The starting design is a nanobody of 126 residues, modelled against a ubiquitin-like domain-containing protein from Coriobacteriaceae. All structures and outcomes here come from computational predictions, and none was measured in a laboratory.

Target sequence: MAKVMFDVLLPSTGRHYDFWVPEDMPMQQVSQLVAEAMQVAEPDYYEAAPDAALMYVPTGEIQEPSATAAEIGFTDGDAFVLV

Starting nanobody: EVQLLESGGGLVQAGDSLRLSCAASGRTSSIARVGWFRQAPGKEREFVAAINWDDDDTYYADSVKGRFTISRDNAKNTVYLQMNSLKPEDTAIYYCAASVVEIRGGKPNPKLMNYWGQGTQVTVSS

Residues are numbered sequentially along each chain, without an antibody numbering scheme. CDR3 makes most of the contacts. Its Val100, Val101 and Ile103 cover a hydrophobic patch that includes target Tyr17, Phe19, Val21 and Leu33. Its Glu102 and Arg104 pair their backbones with target Trp20 and Asp18, while Asn109 and Leu112 rest against a target helix near Val40. In CDR1, Ser30 meets target Lys3 and Pro22, and Arg27 forms a salt bridge with target Asp24. Each step mutates the running best, initially this design, and is compared with it.

## Step 1: S29I/S30E

In CDR1, Ser29 grazes target Lys3, while Ser30 hydrogen-bonds to Lys3 through its backbone and touches target Pro22. Predicted affinity after S29I/S30E is about level, and the starting design stays. Glu30 keeps both contacts and Ile29 remains peripheral, so the new side chains seem to add little.

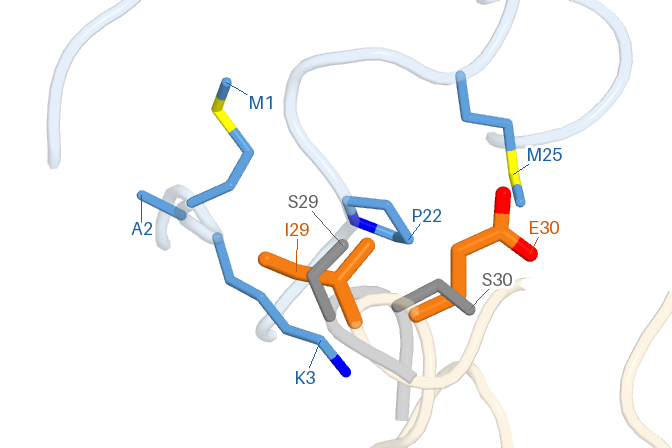
S29I/S30E near target Lys3 and Pro22, with old side chains in gray, new ones in orange and target residues in blue. Each close-up shows one of several predicted models, with close polar atoms joined by dashes; the text follows the consensus of the predictions, so the two can differ.

## Step 2: L112Y/N114V

In CDR3, Leu112 lies against target Ala37 and Val40, and Asn114 brushes target Leu33. With L112Y/N114V, the binder is expected to bind much less tightly, and the pair is dropped. Tyr112 keeps the same partners, while Val114 has no consistent contact. The ring may fit the helix poorly, or asparagine may support the loop's shape.

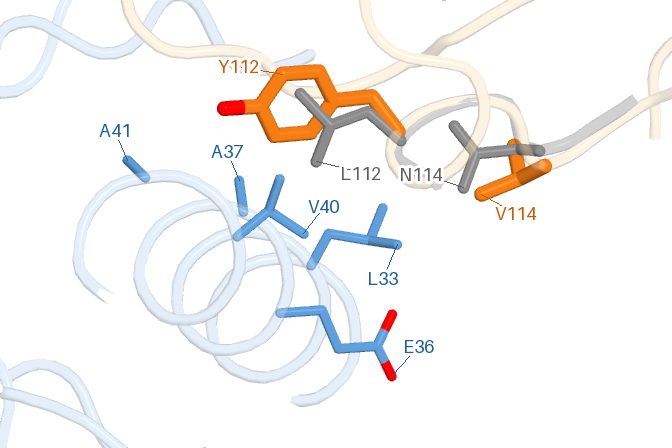
L112Y/N114V beside target Leu33, Ala37 and Val40.

## Step 3: R27F/V101Y

Arg27 pairs with target Asp24, and Val101 nestles among target Phe19, Val21, Leu33 and Val34. The R27F/V101Y variant is predicted to bind far worse and is set aside. The model cannot place it reliably. Tyrosine may be too large for valine's niche, although the loss of arginine's charge could also matter.

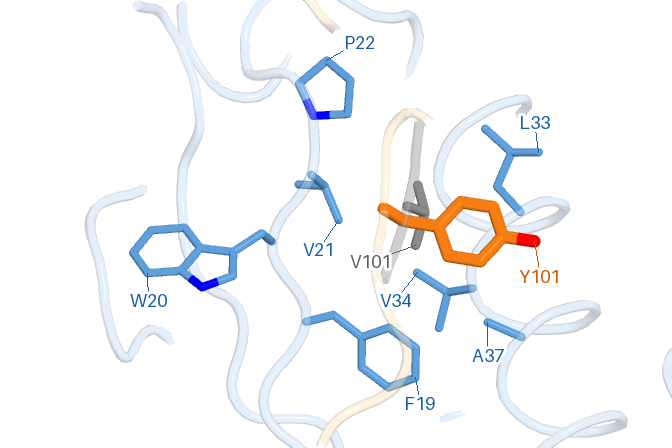
V101Y laid onto the earlier design's pose, among target Phe19, Val21, Leu33 and Val34.

## Step 4: E102F

Glu102 shares a backbone hydrogen bond with target Trp20. E102F brings a predicted loss of affinity and is not kept. Phe102 retains the bond and leans against Trp20, but binder Val100 loses target Lys3 and Pro22, and Val101 loses target Phe19. The added ring appears to unseat its neighbours.

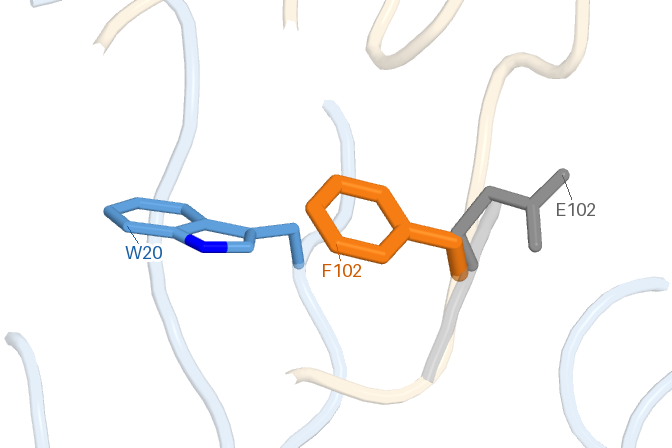
E102F next to target Trp20.

## Step 5: V101R/R104K

Val101 occupies the hydrophobic patch, while Arg104 holds target Asp18 by both a backbone bond and a salt bridge. V101R/R104K seems to diminish predicted affinity sharply and is discarded. No dependable binding arrangement emerges. Lysine preserves the charge at 104, so the likelier cause is arginine at 101, where burying a charge would be costly.

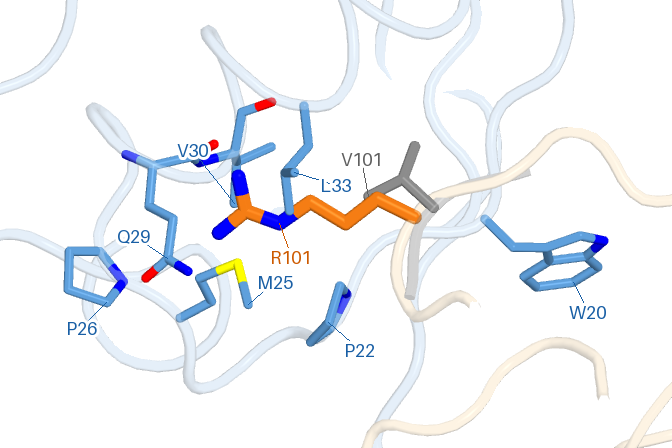
V101R laid onto the earlier design's pose, near target Pro22, Met25 and Leu33.

## Step 6: V100L

Val100 touches target Pro22 and Leu33, and its backbone bonds to target Lys3. Modelled binding after V100L is stronger, making this the running best. Leu100 contacts target Met25 and Leu33, so its extra length probably fills the space between them. Binder Ile103 also gains target Ala37, and the backbone bond to Lys3 now comes from binder Ile31.

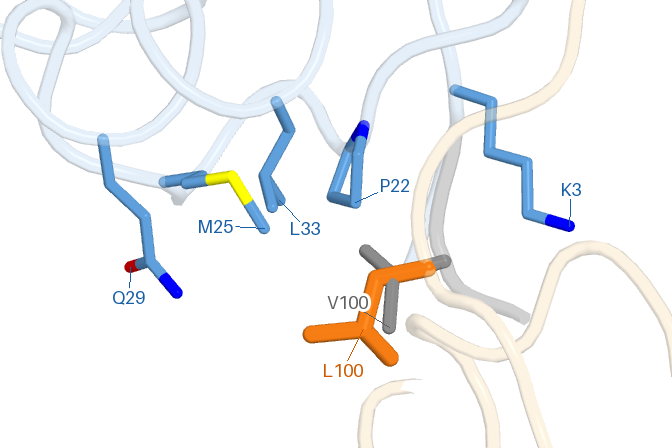
V100L with target Pro22, Met25 and Leu33.

## Step 7: S30R/I103T

Ser30 rests on target Pro22, and Ile103 on target Phe19 and Ala37. Predicted affinity falls steeply with S30R/I103T, and the running best stands. The variant has no trustworthy placement. Threonine would offer less nonpolar surface to Phe19, and arginine would bring positive charge near target Lys3. Either could be responsible.

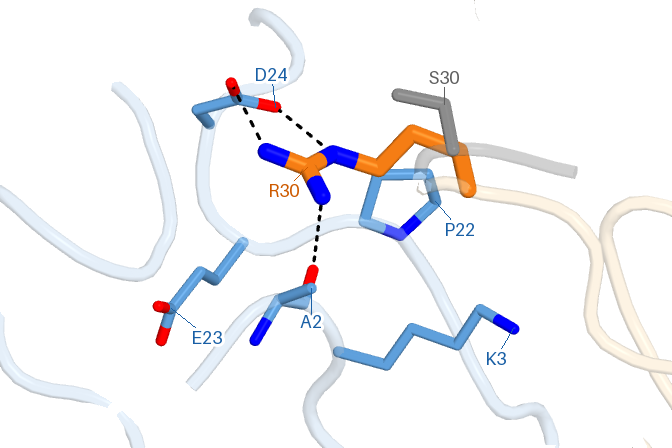
S30R near target Lys3, Pro22 and Asp24.

## Step 8: S30Y/I103L

The same two residues change, Ser30 beside target Pro22 and Ile103 beside target Phe19 and Ala37. With S30Y/I103L, the binder is expected to bind more tightly, and both mutations carry forward. Tyr30 spreads over target Pro22, Asp24 and Met25 and hydrogen-bonds to the Asp24 backbone. Leu103 meets target Tyr17 and Phe19. The ring plausibly covers surface that serine cannot reach, though either mutation may contribute.

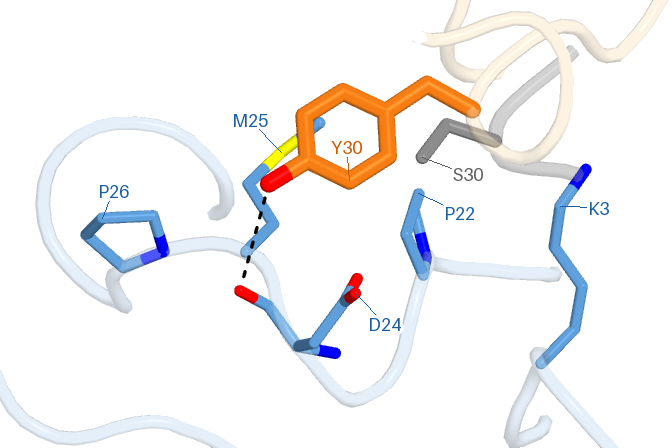
S30Y with target Pro22, Asp24 and Met25.

## Step 9: E102F

In the new running best, Glu102 only skims target Asp18, Phe19 and Trp20. The E102F variant is predicted to bind worse and is dropped. Phe102 gains a backbone bond and side-chain contact with Trp20, but binder Val101 loses target Phe19 and Val34, and Asn109 loses target Val40. As in step 4, a local gain seems to cost packing elsewhere.

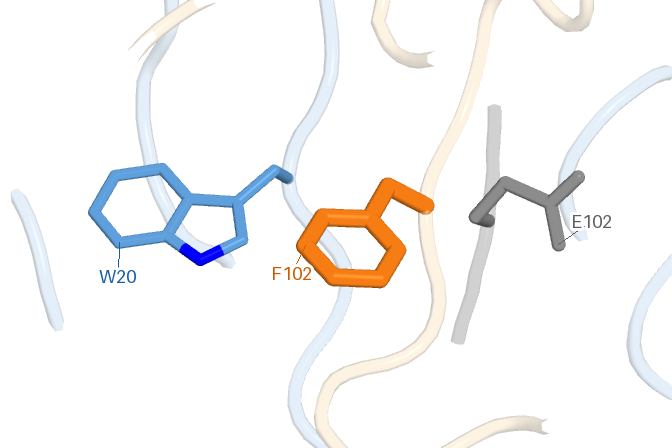
E102F beside target Trp20.

## Step 10: I31K/N114M

The backbone of Ile31 bonds to target Lys3, and Asn114 lies lightly against target Leu33 and Glu36. I31K/N114M gives a large predicted loss and is not adopted. Met114 reaches target Gln29 and Leu33, but binder Leu100 loses Leu33, and binder Asp54 in CDR2 loses the salt bridge it has by now formed with Lys3. Methionine may displace Leu100, while Lys31, despite keeping its backbone bond, may repel Lys3.

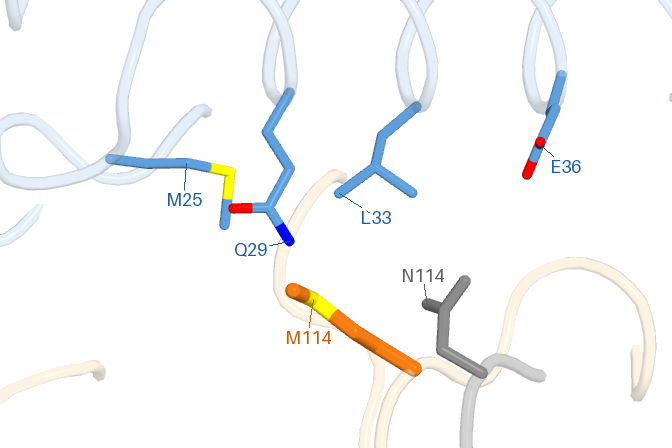
N114M near target Gln29, Leu33 and Glu36.

## Step 11: A32P/N114A

Ala32 in CDR1 is marginally in touch with target Lys3, as Asn114 is with target Leu33 and Glu36. A32P/N114A seems to cut predicted affinity severely and is discarded. Pro32 still grazes Lys3, Ala114 makes no lasting contact, and binder Ile31 loses its bond to Lys3. Proline restricts the backbone and may distort CDR1, but its effect cannot be separated from that of Ala114.

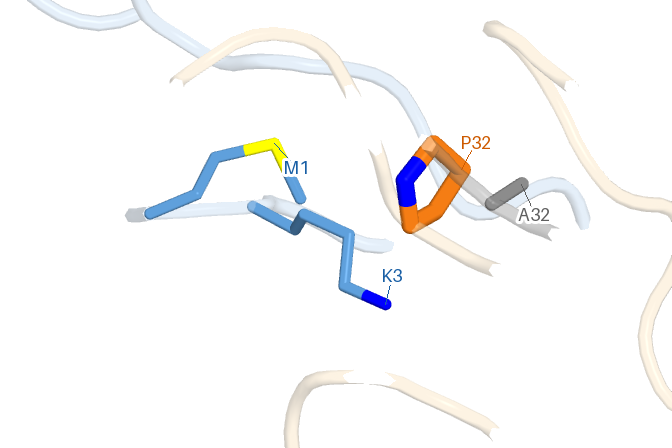
A32P near target Met1 and Lys3.

## Step 12: Y30K

Tyr30 covers target Pro22, Asp24 and Met25 and bonds to the Asp24 backbone. Computed binding after Y30K is weaker, so tyrosine stays. Lys30 keeps only Pro22 and forms no salt bridge with Asp24, while binder Leu100 and Val101 lose target Leu33 and Phe19, respectively. This single mutation suggests that a broad ring suits the site better than a flexible, charged chain.

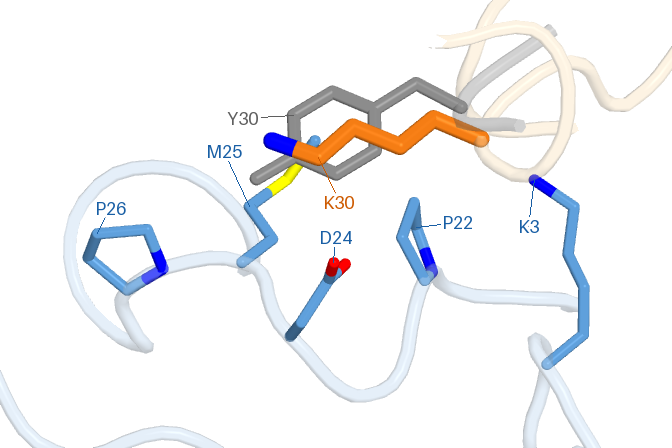
Y30K with target Pro22, Asp24 and Met25.

## Step 13: S29T/L100I

Ser29 sits at the fringe near target Lys3, and Leu100 contacts target Met25 and Leu33. Predicted affinity is essentially unchanged by S29T/L100I, and the running best remains. Thr29 stays peripheral, Ile100 trades Met25 for target Pro22, and binder Tyr30 bonds to Lys3 instead of target Asp24. Position 100 apparently accepts either isomer.

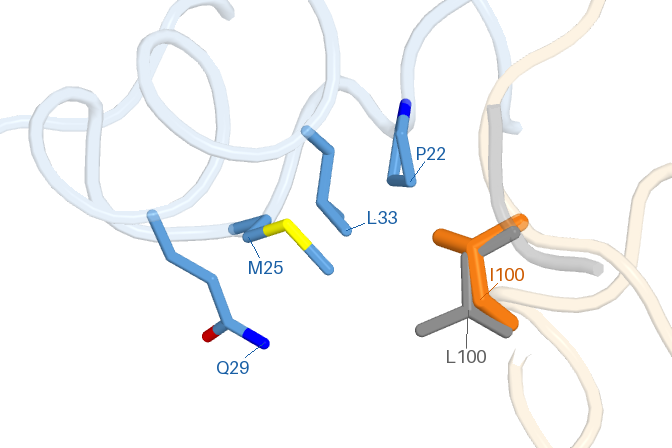
L100I among target Pro22, Met25 and Leu33.

## Step 14: Y30L/D54S

Tyr30 lies across target Pro22, Asp24 and Met25, and Asp54 forms the salt bridge with target Lys3. With Y30L/D54S, the binder is expected to bind far less tightly, and neither mutation is kept. Leu30 touches Pro22 and bonds to Lys3 through its backbone but misses Asp24 and Met25. Ser54 rests against target Trp20. Losing ring coverage and a charge pair together probably explains the drop.

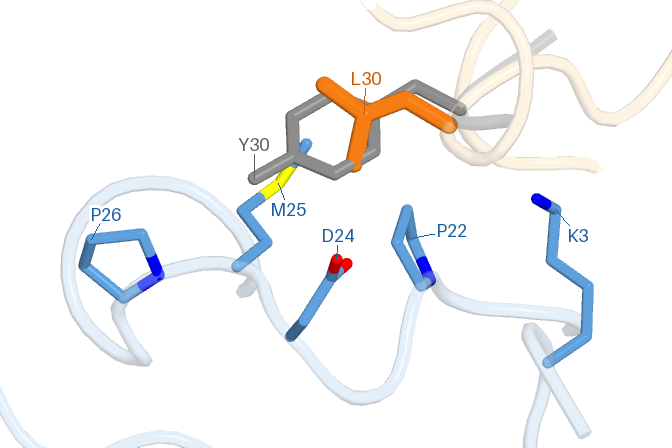
Y30L near target Lys3, Pro22, Asp24 and Met25.

## Step 15: E102F/P108S

Glu102 skims the target strand around Trp20, while Pro108 in CDR3 has no regular partner. The E102F/P108S variant is predicted to bind worse and is set aside. Phe102 again meets Trp20 as binder Val101 loses target Phe19 and Val34. Ser108 stays clear of the target and does not appear to offset the phenylalanine.

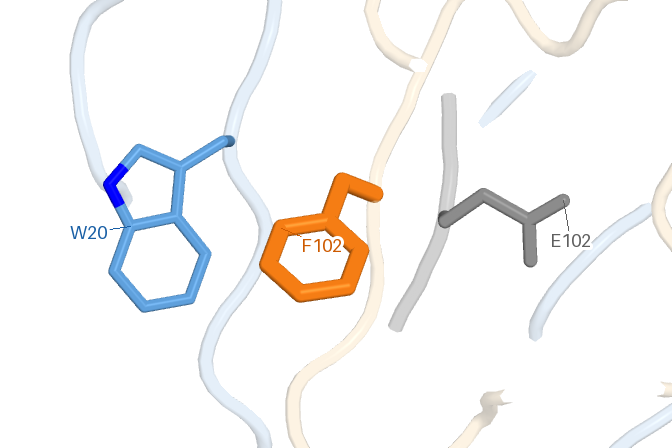
E102F alongside target Trp20.

## Step 16: L100D/L103S

Leu100 contacts target Met25 and Leu33, and Leu103 contacts target Tyr17 and Phe19. L100D/L103S produces a large predicted loss and is dropped. The model finds no convincing complex. Both replacements are small and polar, so they would probably leave the hydrophobic patch poorly covered, with aspartate also costly to remove from water.

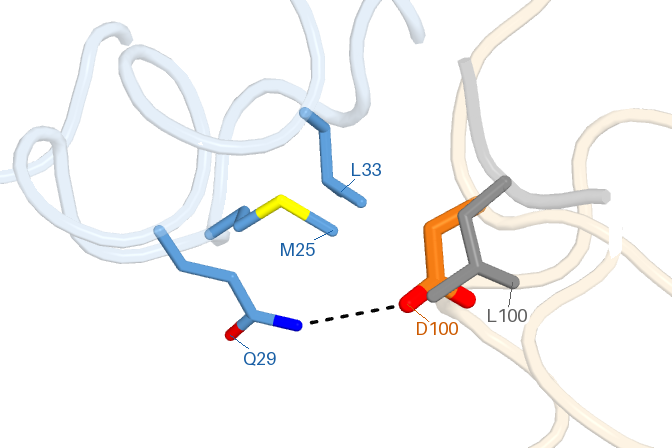
L100D near target Met25, Gln29 and Leu33.

## Step 17: Y30S/L103D

Tyr30 spans target Pro22, Asp24 and Met25, while Leu103 lies against target Tyr17 and Phe19. Y30S/L103D seems to lower predicted affinity drastically and is discarded. Its position on the target is uncertain. Earlier designs dock with Ser30, so suspicion falls mainly on Asp103, which would put a charge against aromatic rings.

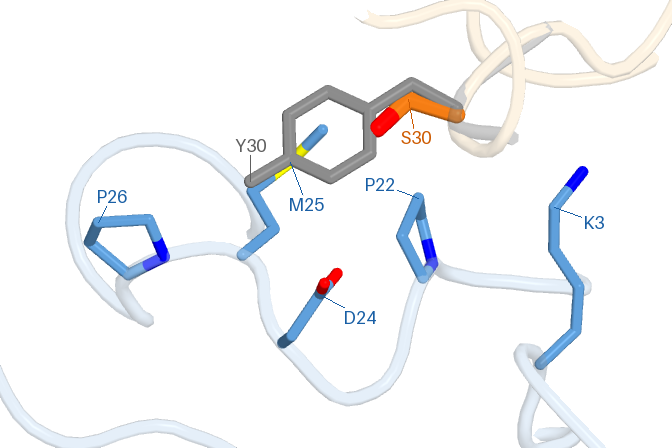
Y30S laid onto the earlier design's pose, near target Pro22, Asp24 and Met25.

## Step 18: Y30W/R33L

Tyr30 contacts target Pro22, Asp24 and Met25, whereas Arg33 in CDR1 has no persistent contact. Modelled binding after Y30W/R33L is stronger, and this becomes the running best. Trp30 extends the coverage to target Pro26 and hydrogen-bonds to Asp24. Binder Glu102 settles against target Trp20, although Val101 loses target Phe19 and Val34, so those contacts are not indispensable. The larger ring is the likely benefit, but the new binder Leu33, which stays off the target, could help indirectly.

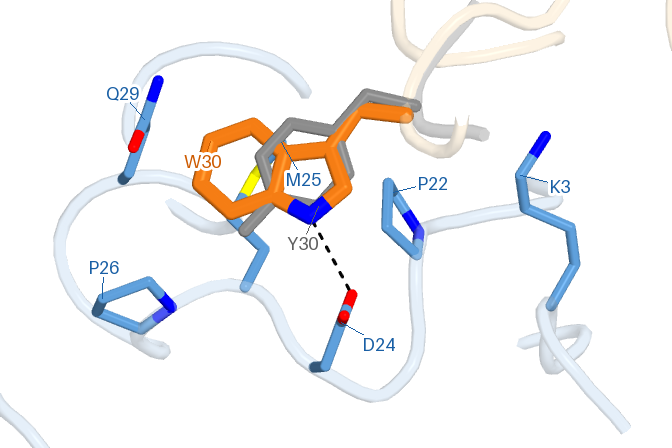
Y30W with target Pro22, Asp24, Met25 and Pro26.

## Step 19: W30F/N114D

Trp30 reaches from target Pro22 to Pro26 and bonds to Asp24, while Asn114 brushes target Leu33 and Glu36. Predicted affinity falls with W30F/N114D, and the pair is not kept. Phe30 loses Pro26 and the hydrogen bond, Asp114 sits close to the similarly charged Glu36, and binder Arg104 loses its salt bridge with target Asp18. Reduced coverage and repulsion may both contribute.

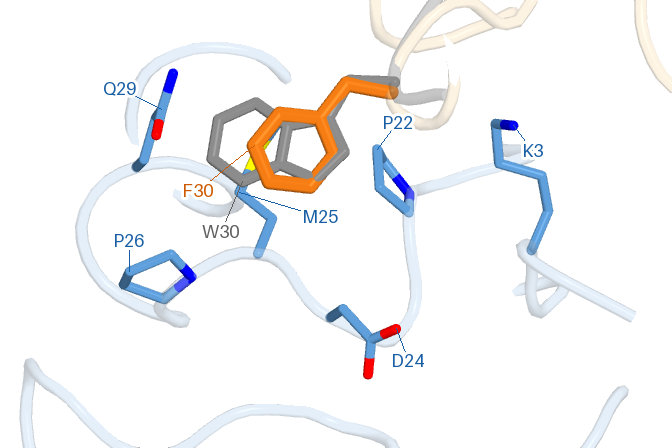
W30F with target Pro22, Asp24, Met25 and Pro26.

## What this target wants

The best design overall comes from step 18 and carries S30W/R33L/V100L/I103L relative to the start. Its interface is modelled with confidence, and it is predicted to bind far better than the starting design.

Final nanobody: EVQLLESGGGLVQAGDSLRLSCAASGRTSWIALVGWFRQAPGKEREFVAAINWDDDDTYYADSVKGRFTISRDNAKNTVYLQMNSLKPEDTAIYYCAASLVELRGGKPNPKLMNYWGQGTQVTVSS

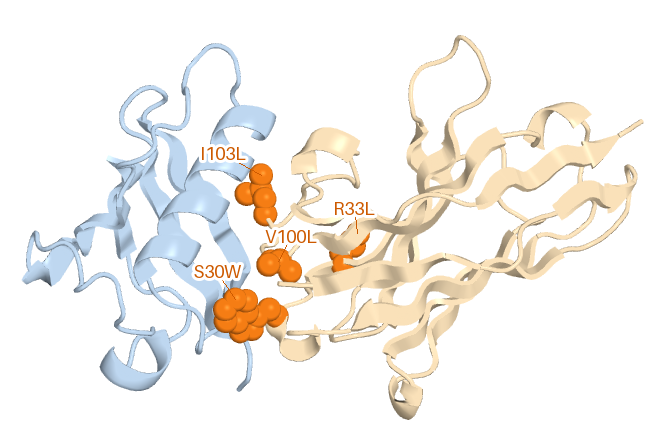
The final complex, with the target in pale blue, the binder in pale orange and side chains that differ from the start as orange spheres.

The predictions favor aliphatic side chains in CDR3: leucine or isoleucine at 100 against target Leu33, valine at 101 beside target Val21 and Leu33, and leucine or isoleucine at 103 against target Phe19. In CDR1, they favor a large aromatic side chain with a hydrogen-bond donor at 30, where tryptophan covers target Pro22, Asp24, Met25 and Pro26.

Around this core, the favored design pairs the backbones of Glu102 and Arg104 with the target strand and keeps salt bridges from Arg104 to target Asp18 and from Asp54 to target Lys3. Its Ile31 backbone also holds Lys3, while its Lys111 and Leu112 rest on the helix at target Val40.

The predictions weigh against charged or small polar residues at 100, 101 and 103, tyrosine at 101 and proline at 32, though all were tried only in pairs. Every variant replacing Asn114 also fares worse, again always alongside another mutation. The most direct warnings are lysine in place of Tyr30 and phenylalanine at 102, the latter showing that an added contact can accompany weaker predicted binding.